Reading a nanobody interface on a DUF2441 domain, mutation by mutation

The surface we set out to cover was a mixed one: a helical face rich in aromatic and greasy side chains, bordered by strands and loops that carried both positive and negative charges. It belonged to a DUF2441 domain-containing protein from unclassified Niallia, and the binder was a nanobody. Every structure here was modelled and every change in binding was computed; nothing was measured at the bench.

The target sequence was: MSEEYFHVSRDDLKIGSILEAKYGQIIQDSRYFMFNDLNYSQYLKEMIIEEERVQSFPKIPSRLKCIYVVDSIELAKKYLKEFNKEFIYRVKITDGIIHKVDMKWMDYNRQSLENIREIARRYFSGQTIGQDTFIECLVEGTVVIENKIYI

The nanobody we started from was: QVQLQESGGGLVQAGGSLRLSCTASGRGFSEYAMGWFRQAPGKDREFVAAIDGKGTVLDNAGSVKGRFTISRDNAKNTVYLQMNSLKPEDTAVYYCAADYGDYRDLSDVDLYWGQGTQVTVSS

Predicted complex (target, then binder):
Amino acid sequence: MSEEYFHVSRDDLKIGSILEAKYGQIIQDSRYFMFNDLNYSQYLKEMIIEEERVQSFPKIPSRLKCIYVVDSIELAKKYLKEFNKEFIYRVKITDGIIHKVDMKWMDYNRQSLENIREIARRYFSGQTIGQDTFIECLVEGTVVIENKIYI
Amino acid sequence: QVQLQESGGGLVQAGGSLRLSCTASGRGFSEYAMGWFRQAPGKDREFVAAIDGKGTVLDNAGSVKGRFTISRDNAKNTVYLQMNSLKPEDTAVYYCAADYGDYRDLSDVDLYWGQGTQVTVSS
């Protein structure tokens, strides 16, 4: 039985459009991390996480190049509320790699550099954090908007 | 999402003043940090000034410190750039930007740009 996948966005996207790796594009844009000192902190964290992925899990999709989806409407609704997003879309993944991770590992800010690398290893391995686990899907492939979900 | 529209650009003599405005449509304006960038012909877009959702100035580029002031009016969904003591090197297209991010824990970012307004400073 094929799974349904959902993308949660602040953007009003057109049916039939192909999603871009917006998060990774923004994080790596120098206009973004020069905009605000907190953006520098986030950029540096993501660079350390990506370095650890390359070293320890090179076949797993990169947070900087992937599309983020969830595999249930219930998770999509929770994501929409938690991150103050605006839209939920059902999507079709036509080719590529899908890797499931617990996004709650990324809640651990203010960590030392070694702690960030350890958190990245747990995240990319697919280990769950436990009681507050929230599974997101990292997609390296083509993701197409099928329709908007009205809540 | 927010859609941004700049206004107030034009031609001004060196030493003069202009005030740029950027009006946001969409919801949640006060949740966004707002900023101004500029791009002179043949150059990269460079940072000018930024202000957080509460109206606290985050930064100003060194080349404009003391001359440009960023401010915002959340009731009007508008951010301003007051430009005084203008110099020919301030000639550029000025862009408004809106930055949304949850910097506490999870990485969630969005960045929106206006279409720009031309400022030309004559000698």

Residues were numbered straight along each chain, not by an antibody scheme. In the starting model, the third binding loop (CDR3) did most of the work. Its Val109 and Leu111 lay against the target's Ile26 and Tyr32, and its Asp99 sat by the target's Tyr32 and Phe35. Further along, binder Asp108 and Asp110 faced the target's Arg10 and Lys85, with Asp110 also reaching Lys22. Binder Tyr112 hydrogen-bonded to the target's Asp11. Outside that loop, Glu31 in CDR1 hydrogen-bonded to target Asn84, and framework residues Phe37 and Phe47 touched target Phe35.

The first mutant was Y103H+D110L, both in CDR3, and it was strongly disfavored by the calculation. Tyr103 had touched the target's Leu38 and Asn39 and hydrogen-bonded to Asn39, while Asp110 had formed salt bridges with Arg10, Lys22 and Lys85. The mutant gave no reliable placement, so no new contacts could be read. Leucine cannot pair with those positive charges, which may have contributed. The starting design stayed the best design so far.

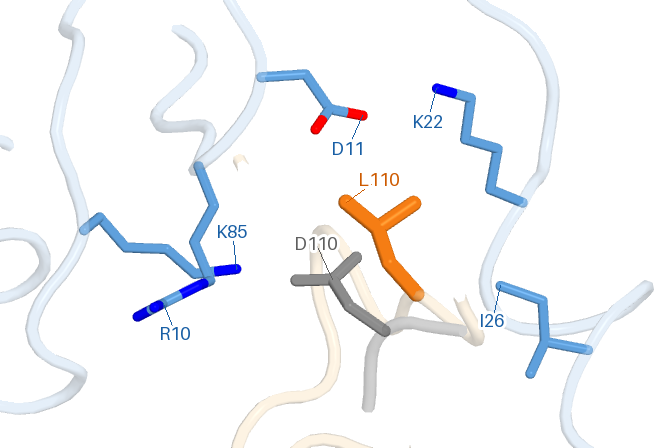
D110L in close-up, with the old side chain in gray, the new one in orange and target residues including Arg10, Lys22 and Lys85 in blue. Each close-up shows one of several predicted models, with close polar atoms joined by dashes; a bond that most other predictions lack is treated as absent in the text.

Next came Y32L+Y112I, predicted to destabilize the complex severely. Tyr32, in CDR1, had only brushed target Arg10, but Tyr112 had hydrogen-bonded to target Asp11. Isoleucine has no polar group to replace that bond, a plausible part of the loss. Again the model found no dependable pose, and neither mutation was kept.

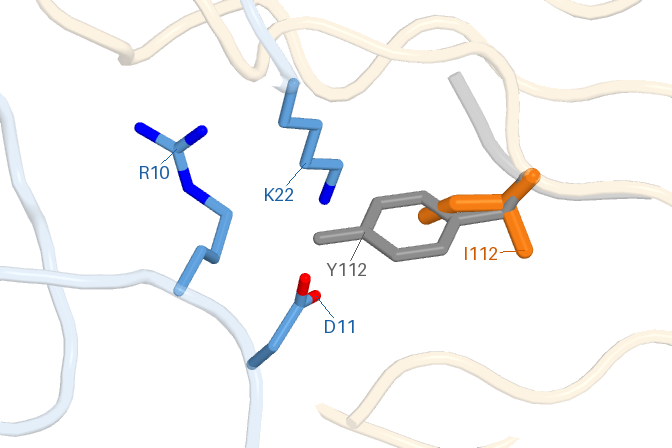
Y112I laid onto the earlier design's pose, near target Arg10, Asp11 and Lys22.

The mutant Y32N+L106V followed, and its predicted binding was far weaker. Leu106, in CDR3, had rested on the target's Phe83, Met103 and Asp107. Valine is shorter but still greasy, and Tyr32 had made little contact, so the contacts did not explain so large a drop. The best design so far was unchanged.

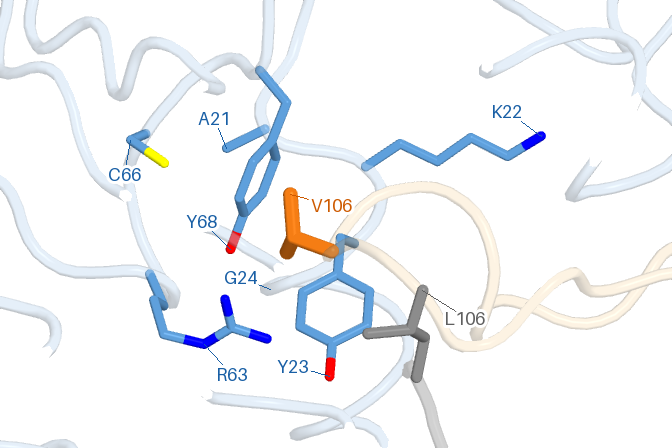
L106V laid onto the earlier design's pose, with target Tyr23, Arg63 and Tyr68 among the residues drawn.

With D99M+L111I, both in CDR3, the mutant was predicted to strengthen binding. Asp99 had touched target Tyr32 and Phe35 and hydrogen-bonded to Asn39; Met99 kept only Phe35. Ile111 held the same neighbors as the leucine, Ile26 and Tyr32, while binder Ser107 let go of target Tyr23. An uncharged methionine may simply have suited the aromatic Phe35 better than an aspartate did, though the two mutations were not separated. Both were carried forward in the new best design so far.

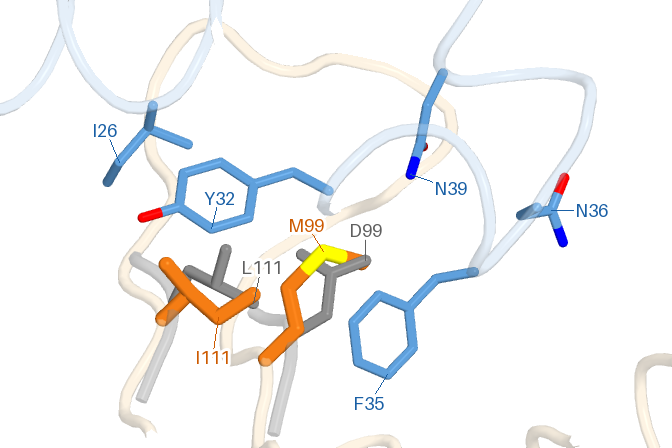
D99M and L111I beside target Ile26, Tyr32, Phe35, Asn36 and Asn39.

On that background, D110Q+Y112H was expected to reduce affinity greatly. Asp110 still had its salt bridges to target Arg10, Lys22 and Lys85, and Tyr112 its hydrogen bond to Asp11. Glutamine is polar but carries no charge, so those salt bridges could not survive, one likely reason for the fall. No trustworthy pose emerged, and the mutant was dropped.

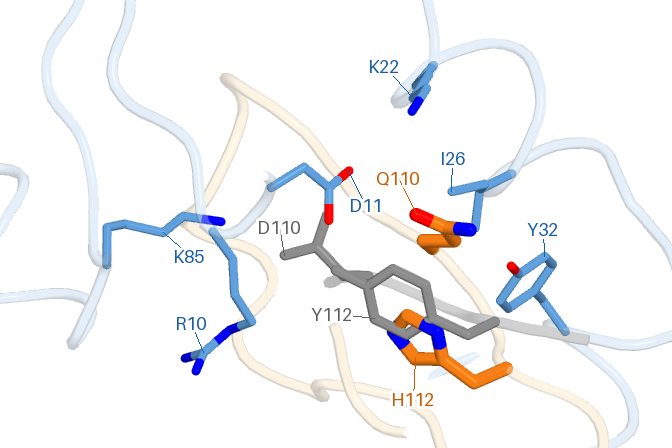
D110Q and Y112H near target Arg10, Asp11, Lys22 and Lys85.

Then we looked at Y100F+Y112T, which the calculation also disfavored by a wide margin. Tyr100 had lain against target Arg10, and Tyr112 had bonded to Asp11. Phenylalanine kept the ring but lost the hydroxyl; threonine kept a hydroxyl but lost the ring. With no confident placement, we could not tell which loss mattered, and the earlier design stood.

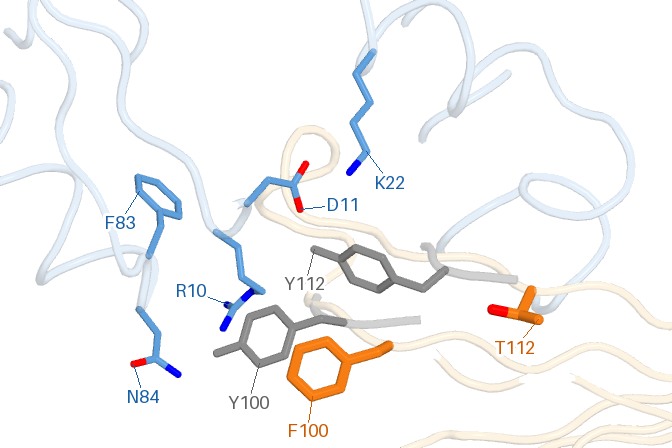
Y100F and Y112T with target Arg10, Asp11, Lys22, Phe83 and Asn84.

For L106T+V109W, predicted binding was essentially unchanged. In the best design so far, Leu106 now touched target Gln42 and Val109 touched Ile26. Thr106 moved to Tyr23 and Tyr68, and Trp109 kept Ile26 while adding Tyr23. The whole pose shifted: binder Leu58, Tyr103 and Arg104 gained contacts with target Phe35, Gln42 and Phe83, but Gln1 lost its backbone hydrogen bonds to Arg10 and Glu86, and Glu31 lost Asn84. Gains and losses may have offset each other. The mutant was not carried forward.

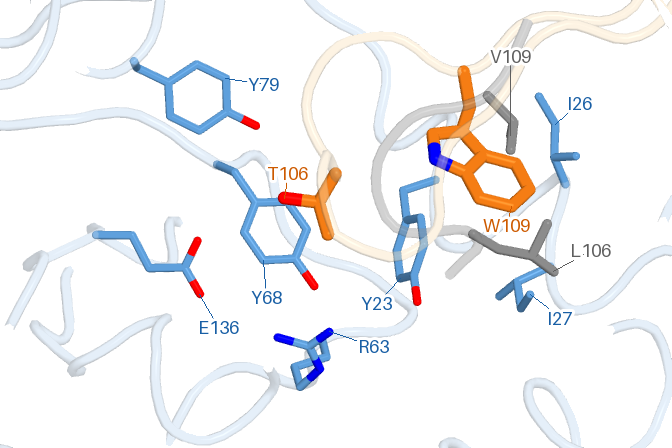
L106T and V109W in the new pose, with the old binder laid over it, near target Tyr23, Ile26 and Tyr68.

The mutant G101L+L106P, again in CDR3, was predicted to stabilize the complex. Gly101 had made no steady contact with the target, whereas Leu101 reached Tyr23 and Asn39. Pro106 left Gln42 for Tyr23 and Tyr68. The pose shifted here too, giving binder Glu31 a salt bridge with target Arg10 and Asp59 a contact with Met34, at the cost of Gln1's bond to Glu86 and Phe37's contact with Arg31. More nonpolar surface against Tyr23 probably helped, but the pair cannot be split. Both mutations were kept.

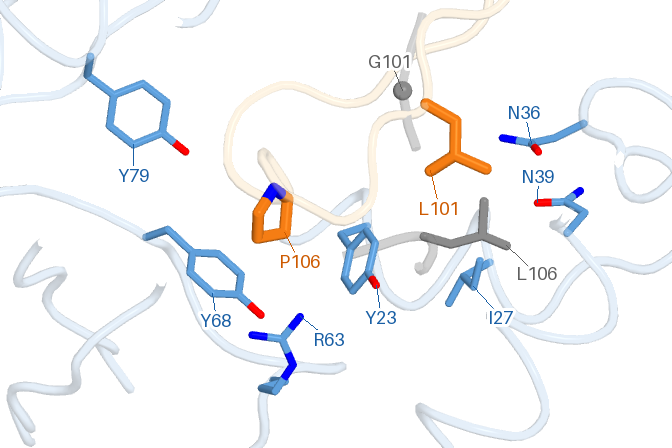
G101L and L106P in the new pose, with the old binder laid over it, near target Tyr23, Asn39 and Tyr68.

A33S+S107G was favored by the calculation as well. Ala33, in CDR1, had sat on target Phe35; Ser33 only grazed Phe35, Asn36 and Asp37. Ser107 had touched Tyr68 and hydrogen-bonded to Tyr79; Gly107 made only light contact with His7 and Tyr68. The mutated positions therefore lost contacts, and they did not themselves explain the gain. Elsewhere, binder Tyr103 acquired a backbone hydrogen bond to target Arg63 and a contact with Tyr108, while Arg104 lost Asp107. This became the best design so far.

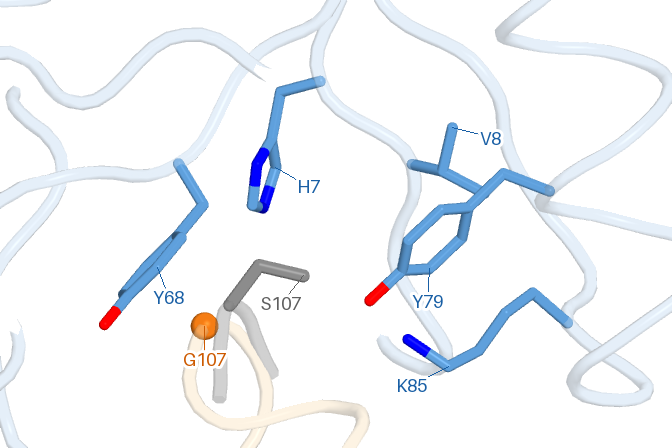
S107G near target His7, Val8, Tyr68, Tyr79 and Lys85.

With A97Y+Y103E, the calculation expected reduced affinity. Tyr97, like the alanine before it, touched target Phe35. Glu103 kept Gln42 and the backbone hydrogen bond to Arg63, but lost both its contact with Tyr108 and the side chain's hydrogen bond to that residue's backbone. Glutamate lacks tyrosine's aromatic ring, which may be part of the cost. Neither mutation was retained.

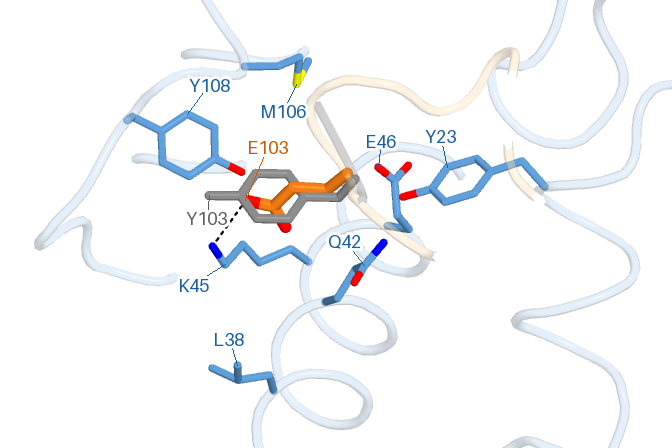
Y103E near target Tyr23, Leu38, Gln42, Glu46 and Tyr108.

The next mutant, L101Q+D108T, was predicted to weaken binding sharply. Leu101 had nestled among target Tyr23, Ile27, Asn36 and Leu38; Gln101 went to Tyr32 instead, touching it and hydrogen-bonding to it. Asp108 had held a salt bridge with Lys85 and a hydrogen bond to the backbone of Arg10, and Thr108 kept only a contact with Phe83. Threonine has no charge to offer Lys85, a likely contributor. The pose shifted, Glu31 lost its salt bridge with Arg10, and the mutant was set aside.

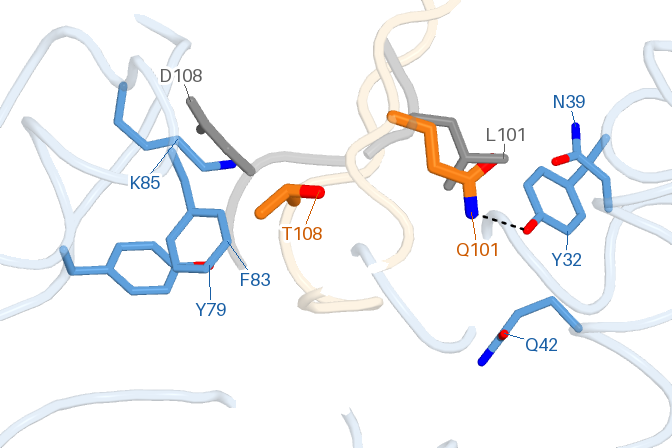
L101Q and D108T in the new pose, with the old binder laid over it, near target Tyr32, Phe83 and Lys85.

E31K+D108T brought the same threonine with a different partner, and predicted binding was again much weaker. Glu31 had bridged to target Arg10 and hydrogen-bonded to Asn84; Lys31 kept only Asn84. Thr108 once more lost Lys85 and Arg10 for Phe83. Both mutations removed a negative charge from a region with positive neighbors, which fits the drop. The best design so far was untouched.

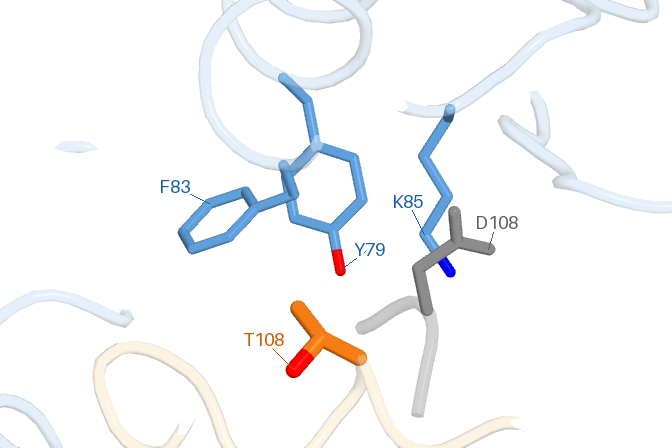
D108T in the new pose, with the old binder laid over it, near target Tyr79, Phe83 and Lys85.

Y100E+R104K was heavily disfavored by the calculation. Tyr100 had lain against target Arg10, and Arg104 against Phe83. A glutamate near an arginine looks reasonable on charge, and lysine preserves arginine's charge, so the earlier contacts did not account for the result. The model offered no usable pose, and nothing was carried over.

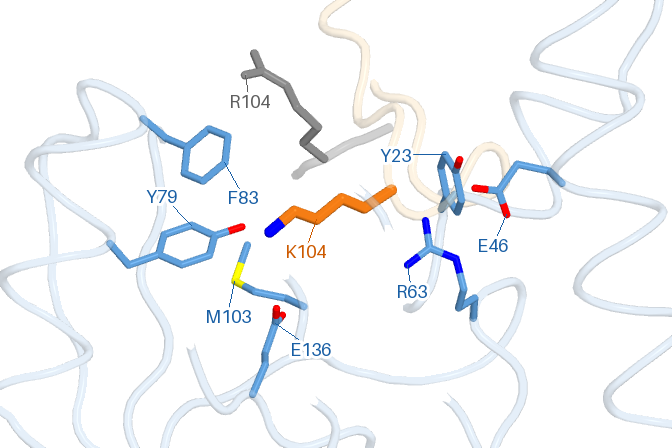
R104K laid onto the earlier design's pose, near target Glu46, Tyr79, Phe83 and Met103.

P106I+Y112D was predicted to destabilize the complex to a large degree. Pro106 had touched target Tyr23 and Tyr68, and Tyr112 had both touched and hydrogen-bonded to Asp11. An aspartate there would set like charges near each other, a probable liability. With no firm pose, the share due to isoleucine stayed unknown, and both were rejected.

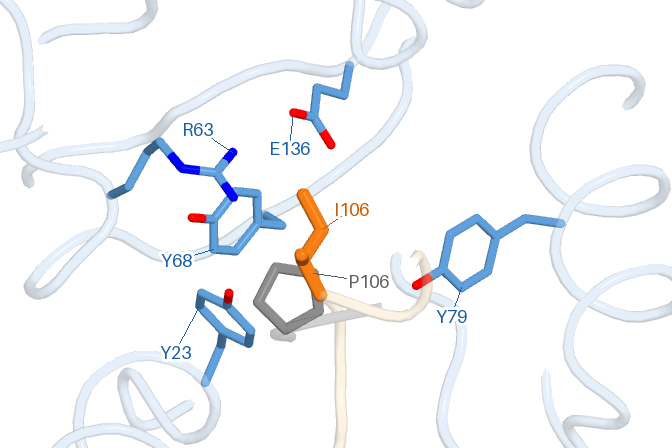
P106I near target Tyr23, Arg63, Tyr68 and Tyr79.

In L101W+Y103F, two larger or greasier side chains went in, and predicted binding was weaker. Trp101 kept target Tyr23 and Ile27 and added Asn39, Gln42 and Tyr43, but left Asn36 and Leu38. Phe103 gained Lys45, Glu46, Ile49 and Met106, yet lost Tyr108. Without a hydroxyl, phenylalanine could not keep the hydrogen bond to Tyr108's backbone, which may have outweighed the added contacts. The previous design remained the reference.

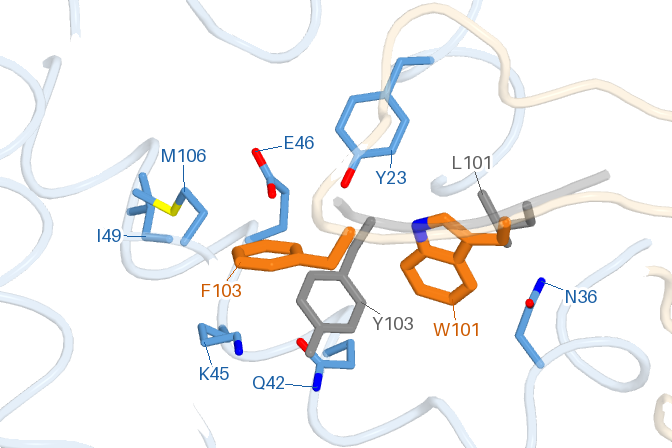
L101W and Y103F near target Tyr23, Asn36, Gln42, Glu46 and Met106.

G28N+D59G was predicted to enhance affinity. Gly28, in CDR1, had made no steady contact, while Asn28 hydrogen-bonded to target Asn84. Asp59, in CDR2, had touched Met34, and Gly59 merely skimmed it. The new polar bond is the natural explanation, though the glycine's share is unknown. Both mutations were carried forward.

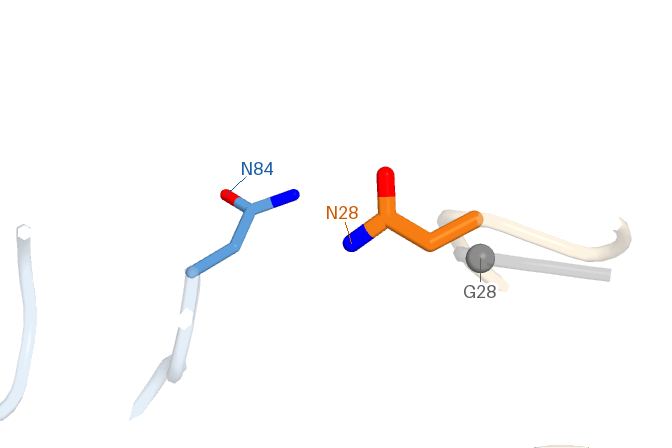
G28N near target Asn84.

That mutant was the overall best, with predicted binding far stronger than the starting design's: QVQLQESGGGLVQAGGSLRLSCTASGRNFSEYSMGWFRQAPGKDREFVAAIDGKGTVLGNAGSVKGRFTISRDNAKNTVYLQMNSLKPEDTAVYYCAAMYLDYRDPGDVDIYWGQGTQVTVSS

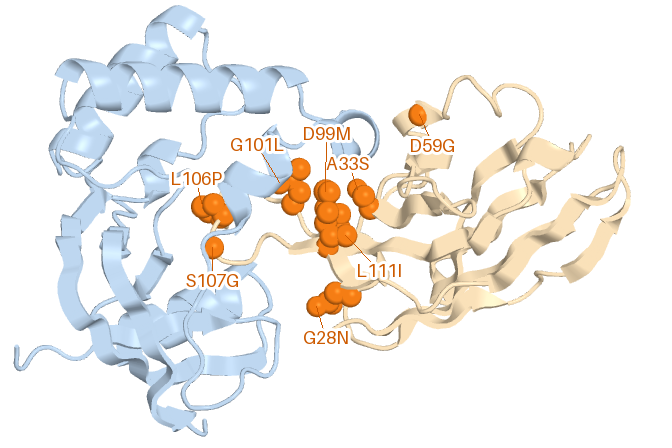
The whole final complex, with the target in pale blue, the binder in pale orange and the side chains that differ from the start shown as orange spheres.

So what did this target want, as far as the predictions can say? Around target Arg10, Lys22 and Lys85, they favored negative side chains on the binder. Asp108 had the firmest support, since threonine failed there with two different partners. Asp110 came next, with leucine and glutamine both failing, and Glu31 fitted the pattern; their replacements were always paired with another mutation.

Beside this patch, the predictions favored keeping Tyr112 against target Asp11 and Tyr100 against Arg10. Every replacement tried at either position fell far behind, though never alone. Tyr32 deserves the same caution. Tyr103 also looked worth keeping: histidine, glutamate and phenylalanine all came with losses, and only tyrosine combined a ring with a hydroxyl.

Against the aromatic, greasy face around Tyr23, Ile26, Tyr32 and Phe35, the predictions favored uncharged, mostly nonpolar side chains: Met99, Leu101, Pro106, Val109 and Ile111. Size needed restraint, since tryptophan at 101 came with a loss and at 109 with no gain. Position 106 was choosy in a way the contacts did not explain: proline arrived with a gain, threonine with no change, and valine and isoleucine with large losses.

At the edges, Asn28 offered a polar partner for Asn84, while Ser33, Gly59 and Gly107 were accepted within favorable pairs. What the predictions advise avoiding is stripping negative charge from beside the target's basic residues, trading away the loop's tyrosines, and assuming that more contact always means stronger binding.